A tryptophan in a surface loop, with a tyrosine beside it, marks this site on a ubiquitin-like domain-containing protein from flowering plants (Mesangiospermae). The binder is an antibody Fv. None of these antibodies has been made or assayed, and all structures and binding effects are computed.

Target sequence: MIEVVLNDRLGKKVRVKCNEDDTIGDLKKLVAAQTGTRADKIRIQKWYTIYKDHITLKDYEIHDGMGLELYYN

Starting Fv: VH: QVQLVQSGAEVKKPGASVKVSCKAFGYTFTKSPIHWVRQAPGQGLEWVGWILTENGKTNYAQKFQGRVTMTRDTSISTAYMELSRLRSDDTAVYYCARHRQLNSRLDIWGQGTMVTVSS VL: DIQMTQSPSSVSASVGDRVTIACRASESVYYDLNWYQQRPGKAPQLLIYAARTLQSGVPSRFSGSGSGTDFTLTINSLQPEDFATYYCQQTLSQHLTFGGGTKLEIK

Backbone model:
Amino acid sequence: MIEVVLNDRLGKKVRVKCNEDDTIGDLKKLVAAQTGTRADKIRIQKWYTIYKDHITLKDYEIHDGMGLELYYN
Amino acid sequence: QVQLVQSGAEVKKPGASVKVSCKAFGYTFTKSPIHWVRQAPGQGLEWVGWILTENGKTNYAQKFQGRVTMTRDTSISTAYMELSRLRSDDTAVYYCARHRQLNSRLDIWGQGTMVTVSS
Amino acid sequence: DIQMTQSPSSVSASVGDRVTIACRASESVYYDLNWYQQRPGKAPQLLIYAARTLQSGVPSRFSGSGSGTDFTLTINSLQPEDFATYYCQQTLSQHLTFGGGTKLEIK
Repeated sequence: MIEVVLNDRLGKKVRVKCNEDDTIGDLKKLVAAQTGTRADKIRIQKWYTIYKDHITLKDYEIHDGMGLELYYN
Repeated sequence: QVQLVQSGAEVKKPGASVKVSCKAFGYTFTKSPIHWVRQAPGQGLEWVGWILTENGKTNYAQKFQGRVTMTRDTSISTAYMELSRLRSDDTAVYYCARHRQLNSRLDIWGQGTMVTVSS
Repeated sequence: DIQMTQSPSSVSASVGDRVTIACRASESVYYDLNWYQQRPGKAPQLLIYAARTLQSGVPSRFSGSGSGTDFTLTINSLQPEDFATYYCQQTLSQHLTFGGGTKLEIK
């Protein structure tokens, strides 16, 4: 169990508890549930890496407390 | 054996330019960005900028914007940093370092290149 | 840019001592914080990433703690090779910034 912090363009923060074995798609569903948005409208990235839905947090080496960038389509 | 090997020391006069090279060995050069970090004598570390080795895209610290140019040559796995309009406070050791992109860490550093700017 | 402040700027200690070094960020960087060791005349070396994860090959006497704005590097049972300068670095922003450094000297 880890927690990630997703920051949107307006500086709003979303803290999400998840498992390292979750996929990015799973994380998007958790974010969507917490924010009242749709998972398919969410893009998650860090610097220039746009995270693909089918890859796990562990395989991307996303660590506990990592600050991620959140965009809505 | 993963390593970054930098070009030798440089002595320059104010107003000149310097170009430092950084050759990568033992890993796929285009998969990891290169950062440049400098250290004035007796001082701390100062980030200069990075280059994405895959496509040549750059990001520079505001302090160096307009004076620094970072390039690379993927055919010889080499990154370059050129600093123009040198002044005495540019005297420093210039390091290149590999960005472990997935975890945002500088895990491999070159040996450093001393650039001395004096009149 | 996110400003990183280290304290103390220097510390004197003996072999076998426990030493702590502090790092403060001007805004929360969550756990996006690295520590580097620089021995005299050498390039920096990564010690700790993600605030508390040891880089491969780093002795277990080193540890990192903290989150948000306040971080600590601890060296338990100081060894002769640990006399160096230590830097923190935030990795939240692409515009990387380092702390001013803490020089660890033999008492």

Numbering runs sequentially along each chain, and antibody residues are labelled heavy or light. In the starting model, target Trp47 lies between CDR-H3 and CDR-L3, while target Tyr48 rests against heavy Trp50 and Leu52. CDR-L1 reaches the target's strands and the backbone around its Gly65, and salt bridges engage target Lys46, Glu61 and Asp64. Each variant is built on the current lead, initially this Fv, and compared with it.

## Variant 1: light Gln94

Light p.Gln94Met replaces a CDR-L3 amide that lies against target Trp47. The predicted stability of the complex is essentially unchanged, and the substitution is not kept. Methionine meets the same tryptophan, suggesting that this contact does not depend on the amide.

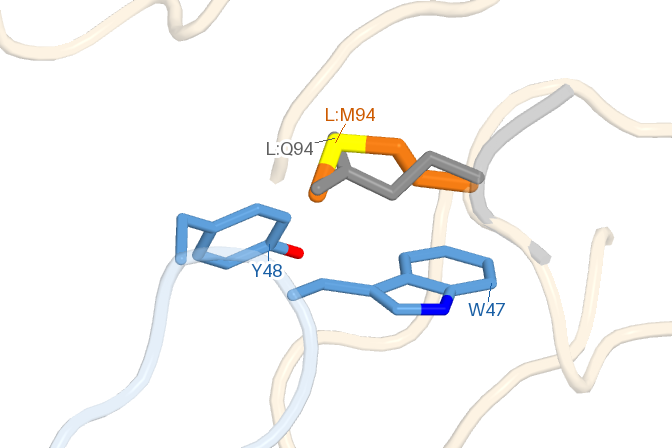
Light p.Gln94Met beside target Trp47 and Tyr48, with the old side chain gray, the new one orange and target residues blue. These views use one predicted model apiece and draw its polar contacts as dashes; the text follows the consensus of the predictions, so the two can differ.

## Variant 2: light Tyr31 and Gln94

Light p.Tyr31Gln alters a CDR-L1 residue that touches target Asp64 and Gly65, while light p.Gln94Tyr alters the neighbor of target Trp47. The pair is predicted to be neutral and is set aside. Light Gln31 loses the aspartate contact but retains a backbone-to-backbone hydrogen bond with target Gly65, and light Tyr94 still meets the tryptophan. A main-chain bond needs no particular side chain, which may explain the tolerance at light position 31.

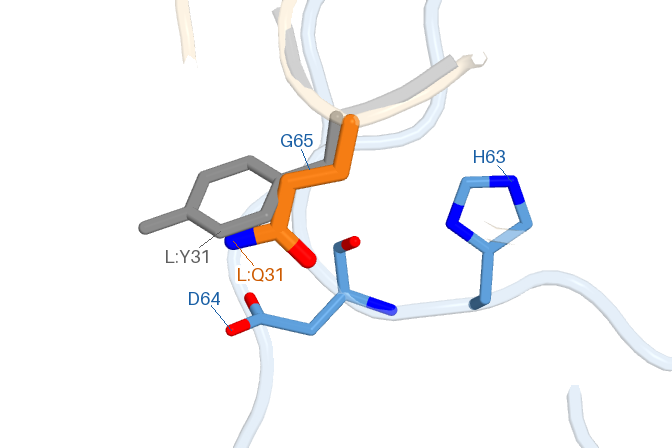
Light p.Tyr31Gln with target His63, Asp64 and Gly65.

## Variant 3: heavy His99 and light Asp32

Heavy p.His99Phe changes a CDR-H3 contact with target Trp47. Light p.Asp32Thr removes a CDR-L1 carboxylate that pairs with target Lys46 and hydrogen-bonds to target His63 and the Gly67 backbone. Together they are predicted to destabilize the complex severely, and both are dropped. No reliable binding arrangement emerges. Threonine cannot replace the charge, a plausible cause, although the phenylalanine may contribute.

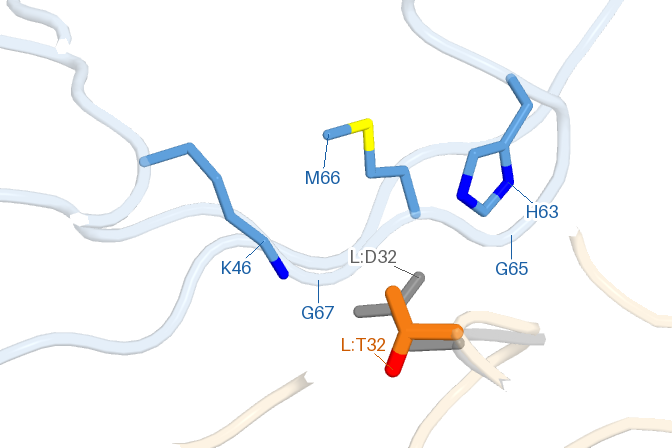
Light p.Asp32Thr, overlaid on the earlier design's pose, with target Lys46, His63 and Gly67.

## Variant 4: light Thr91

In CDR-L3, light p.Thr91Leu enlarges a residue that touches target Trp47. It is predicted to destabilize the complex, so threonine stays. The variant's placement is too uncertain to read contacts from, but leucine may be too bulky beside the indole ring.

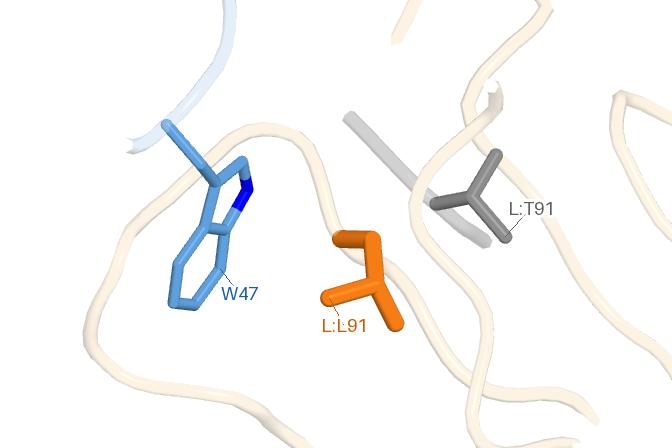
Light p.Thr91Leu next to target Trp47.

## Variant 5: light Ala50

Light p.Ala50His puts a ring in place of the CDR-L2 methyl group that meets target His63. A less stable complex is predicted, and the current lead stands. The model settles on no dependable geometry, so crowding between the two histidines is only a possible explanation.

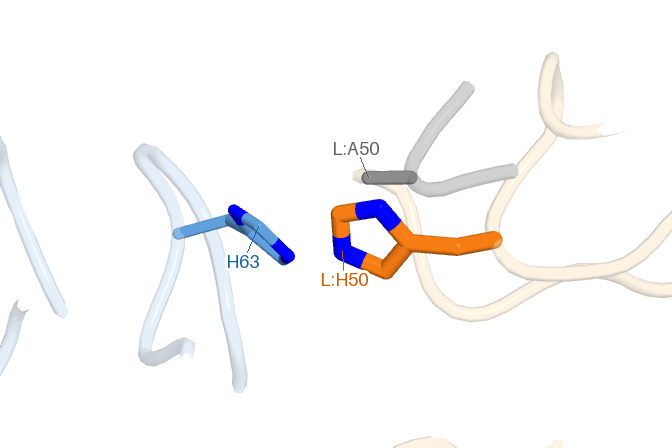
Light p.Ala50His next to target His63.

## Variant 6: heavy Ser104

Heavy p.Ser104Phe exchanges a small polar CDR-H3 residue beside target Trp47 for an aromatic one. This is predicted to stabilize the complex greatly, and the variant becomes the current lead. Phenylalanine keeps the tryptophan contact and also reaches target Lys46 and Met66. It probably fills space that serine leaves open, burying nonpolar surface on the indole, the methionine and the lysine's hydrocarbon stem.

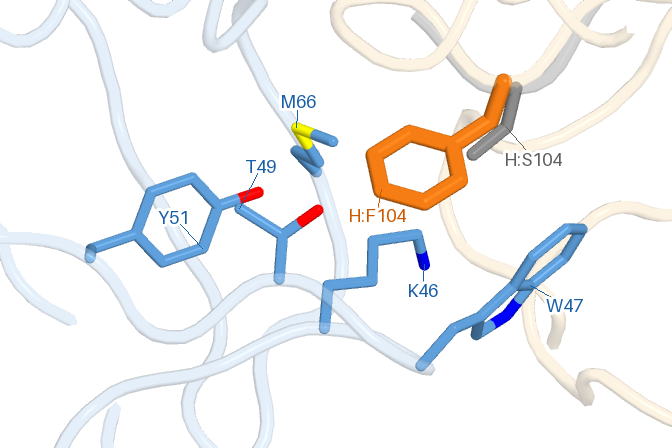
Heavy p.Ser104Phe among target Lys46, Trp47, Thr49, Tyr51 and Met66.

## Variant 7: heavy Pro33 and light Tyr30

Heavy p.Pro33Ala changes a CDR-H1 contact with target Tyr48. Light p.Tyr30Ala truncates a CDR-L1 residue that covers target Val5, Lys13 and Gly67 and hydrogen-bonds to target Asn7. The predicted destabilization is large, and neither is retained.

Heavy Ala33 still meets its partner, but light Ala30 only grazes target Gly65 and Gly67. The light Tyr31 backbone bond and the contact of heavy Leu102 with target Glu61 also disappear. Uncovering the target's strands seems the likelier cause, though the substitutions are not separated.

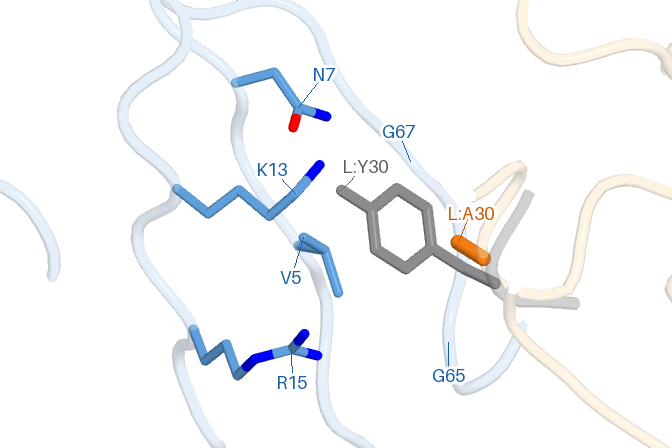
Light p.Tyr30Ala with target Val5, Asn7, Lys13 and Gly67.

## Variant 8: light Leu92

Light p.Leu92Trp enlarges a CDR-L3 residue that rests on target Gly67 and bonds through its backbone to target Trp47. The substitution is predicted to destabilize the complex sharply and is discarded. The new ring touches target Val5, Asn7 and Gly67, while light Tyr30 loses its hold on the latter two. Backbone bonds from light positions 91 and 92 to target Trp47 vanish too. The indole apparently competes with its own neighbor for space and shifts the loop.

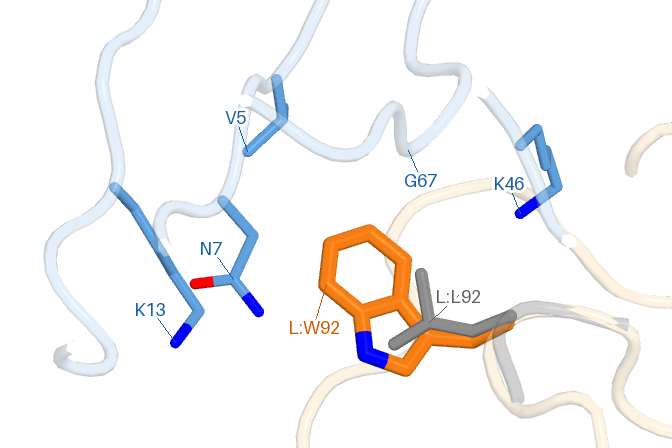
Light p.Leu92Trp with target Val5, Asn7, Lys13, Lys46 and Gly67.

## Variant 9: heavy Arg100 and light Asp32

Heavy p.Arg100Ile removes the CDR-H3 salt bridge to target Glu61, and light p.Asp32Ser removes the carboxylate serving target Lys46, His63 and Gly67. The complex is predicted to be far less stable, leaving the current lead in place. No trustworthy pose is available. Either lost charge could matter, but the similar result in variant 3 casts suspicion on losing the aspartate.

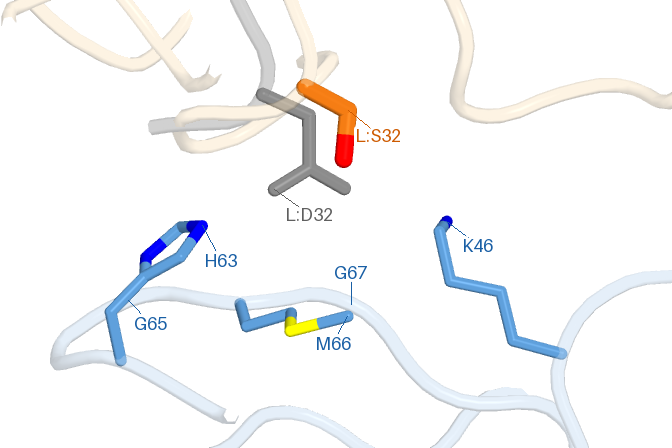
Light p.Asp32Ser with target Lys46, His63 and Gly67.

## Variant 10: heavy His99 and Gln101

Heavy p.His99Leu replaces a residue that now touches target Trp47 and Tyr48, hydrogen-bonding to the latter. Nearby, heavy p.Gln101Arg replaces one that touches target Tyr48 and bonds to target Thr49. The pair is predicted to stabilize the complex, and both join heavy Phe104 in the current lead.

The ring contacts persist without either hydrogen bond. Heavy Asn103 gains bonds to target His63 and the Glu61 backbone, and heavy Arg105 pairs with that glutamate. Better nonpolar packing or a resettled CDR-H3 could be responsible, and neither substitution can be credited alone.

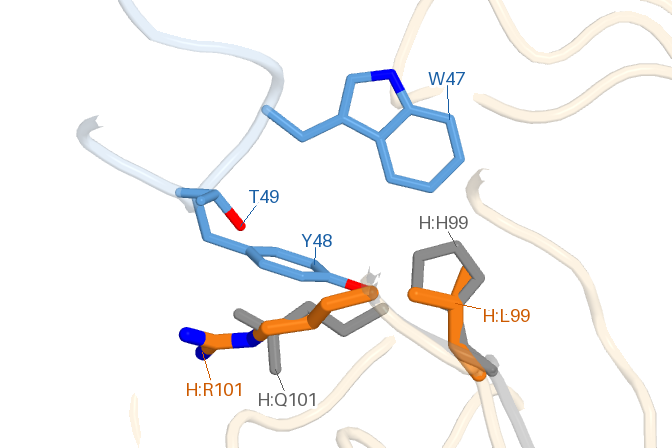
Heavy p.His99Leu and p.Gln101Arg with target Trp47, Tyr48 and Thr49.

## Variant 11: heavy Phe104 and light Tyr31

Heavy p.Phe104Leu shrinks the residue lying against target Lys46, Trp47 and Met66, while light p.Tyr31Phe takes the hydroxyl off the partner of target Gly65. Predicted to destabilize the complex, the combination is not kept. Light Phe31 preserves its contacts, but heavy Leu104 falls short of target Met66. Poorer filling there probably outweighs a new contact between heavy Asn103 and target Glu61.

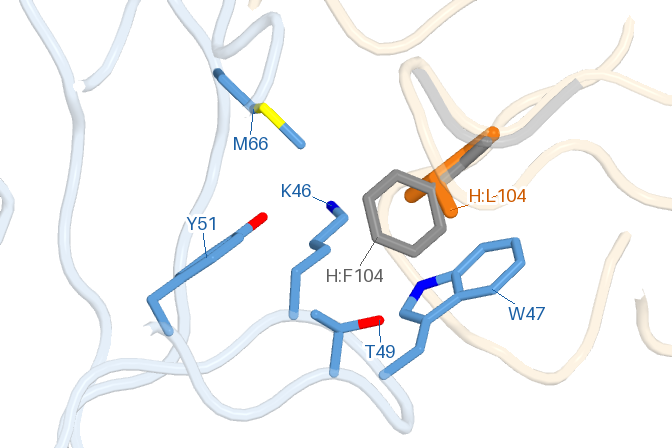
Heavy p.Phe104Leu with target Lys46, Trp47 and Met66.

## Variant 12: heavy Arg101 and light Tyr31

Heavy p.Arg101Leu changes a contact with target Tyr48, and light p.Tyr31Thr changes the residue bonded to target Gly65. Predicted stability stays about level, so the current lead remains. Leucine maintains the tyrosine contact, and threonine adds hydrogen bonds to target His63 and the backbone of target Asp64 and Gly65. These may merely repay the cost of displacing water.

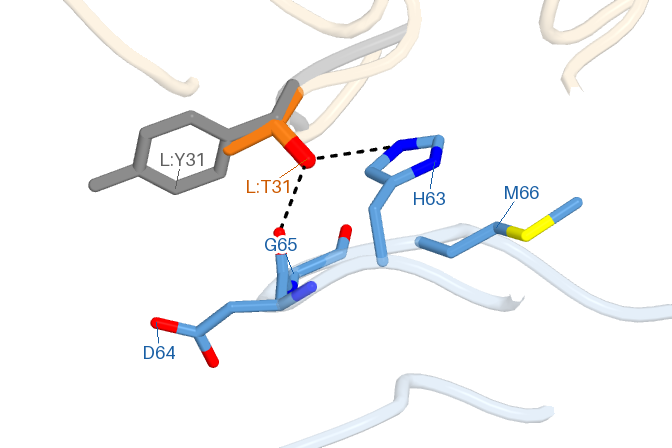
Light p.Tyr31Thr with target His63, Asp64, Gly65 and Met66.

## Variant 13: heavy Leu52 and light Ser93

Heavy p.Leu52Phe enlarges a CDR-H2 residue against target Tyr48, and light p.Ser93Ala trims a CDR-L3 residue that just brushes target Trp47. They are predicted to destabilize the complex strongly and are dropped. The alanine sits much as serine does, but the phenylalanine finds no lasting contact. Hydrogen bonds from heavy His35 to target Tyr48 and from the light Thr91 backbone to target Trp47 are lost. The larger ring likely fits poorly and disturbs the seating of the target's loop.

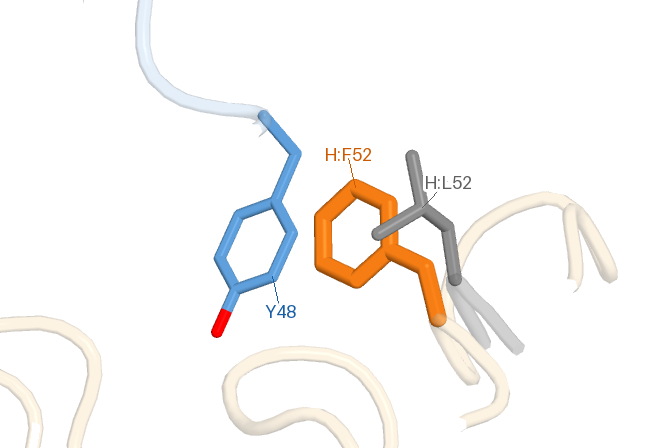
Heavy p.Leu52Phe beside target Tyr48.

## Variant 14: light Tyr30 and Ser93

Light p.Tyr30Gly removes the side chain spanning target Val5, Asn7, Lys13 and Gly67, while light p.Ser93Arg lengthens a marginal neighbor of target Trp47. The prediction is a destabilized complex, and neither goes forward. Glycine only skims target Gly65, and arginine remains peripheral. As in variant 7, lost coverage of the strands is the probable cost.

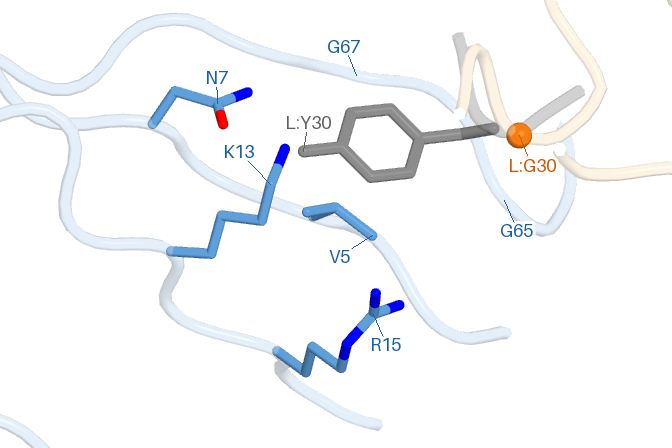
Light p.Tyr30Gly with target Val5, Asn7, Lys13, Gly65 and Gly67.

## Variant 15: light Tyr30 and Gln94

Light p.Tyr30His puts a smaller ring over the same strands, and light p.Gln94Met again alters a contact with target Trp47. This pair is predicted to destabilize the complex and is set aside. Histidine reaches target Val5 and Lys13 but misses Asn7 and Gly67, and light Asp32 loses touch with target Met66. Since the light methionine is neutral in variant 1, the shorter ring is probably responsible.

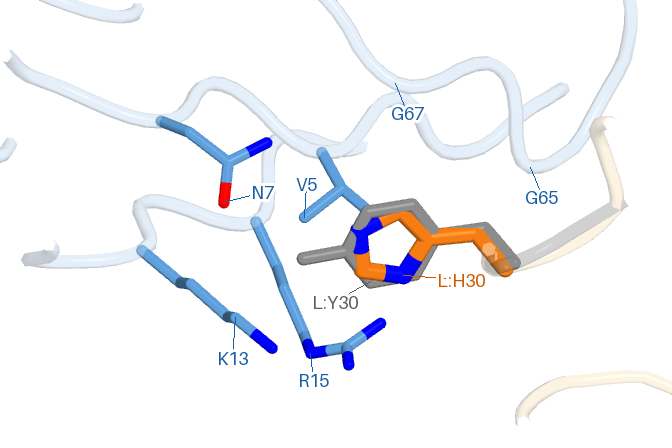
Light p.Tyr30His with target Val5, Asn7, Lys13 and Gly67.

## Variant 16: heavy Arg101 and light Tyr31

Heavy p.Arg101Asn shortens a residue resting on target Tyr48, and light p.Tyr31Ala shortens the partner of target Gly65. Together they are predicted to stabilize the complex, and both enter the current lead. Alanine keeps the backbone bond, while asparagine only brushes target Tyr48 and Thr49. Heavy Arg100 regains its salt bridge with target Glu61, though light Thr91 loses its backbone bond to target Trp47. Smaller side chains may let the loops settle, but the contacts do not clearly explain the gain.

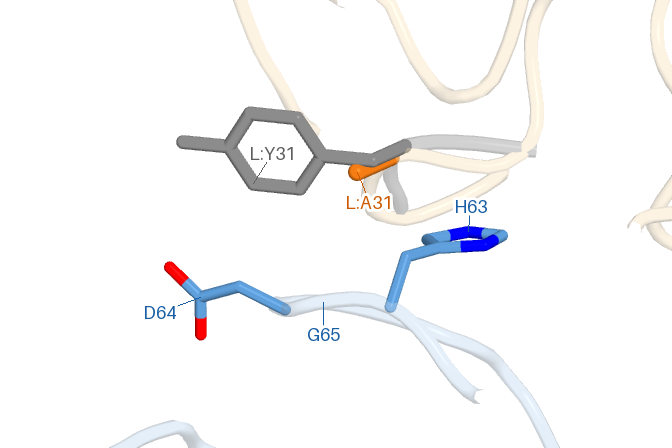
Light p.Tyr31Ala with target His63, Asp64 and Gly65.

## What the predictions favor

Variant 16 is the best design overall, with a complex predicted to be far more stable than the starting one. It carries heavy p.His99Leu, p.Gln101Asn and p.Ser104Phe, and light p.Tyr31Ala, and its interface is modelled with confidence.

Final Fv: VH: QVQLVQSGAEVKKPGASVKVSCKAFGYTFTKSPIHWVRQAPGQGLEWVGWILTENGKTNYAQKFQGRVTMTRDTSISTAYMELSRLRSDDTAVYYCARLRNLNFRLDIWGQGTMVTVSS VL: DIQMTQSPSSVSASVGDRVTIACRASESVYADLNWYQQRPGKAPQLLIYAARTLQSGVPSRFSGSGSGTDFTLTINSLQPEDFATYYCQQTLSQHLTFGGGTKLEIK

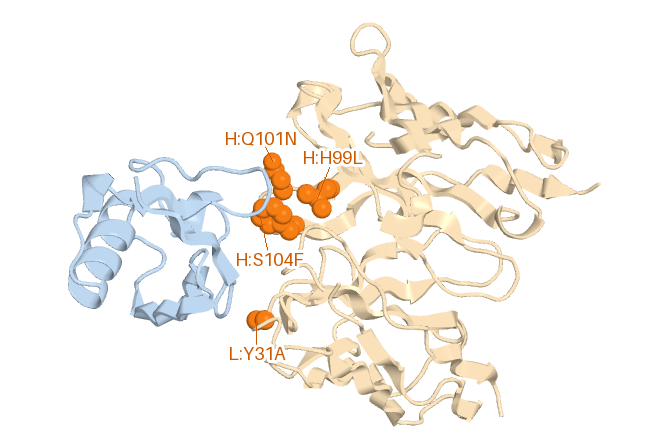
The whole final complex, with the target pale blue, the binder pale orange and side chains that differ from the start as orange spheres.

The predictions favor a close, largely nonpolar enclosure of target Trp47 and Tyr48. The clearest gain comes from phenylalanine at heavy position 104, which reaches from the tryptophan to target Lys46 and Met66. Heavy Leu99 touches both target rings, while heavy Pro33, His35, Trp50 and Leu52 hold the tyrosine.

On the light chain, they favor tyrosine at position 30 to cover the strands and bond to target Asn7, and aspartate at position 32 to pair with target Lys46, although both inferences rest on paired substitutions. The best design also keeps heavy Arg100 and light Arg52 opposite target Glu61 and Asp64. Light positions 31 and 94 and heavy position 101 accept varied side chains, with alanine at light 31 and asparagine at heavy 101 the best pairing tried.

The predictions disfavor added bulk at light Ala50, Thr91 and Leu92, and probably at heavy Leu52. A larger side chain appears to pay only where it fills open space and leaves neighboring contacts intact.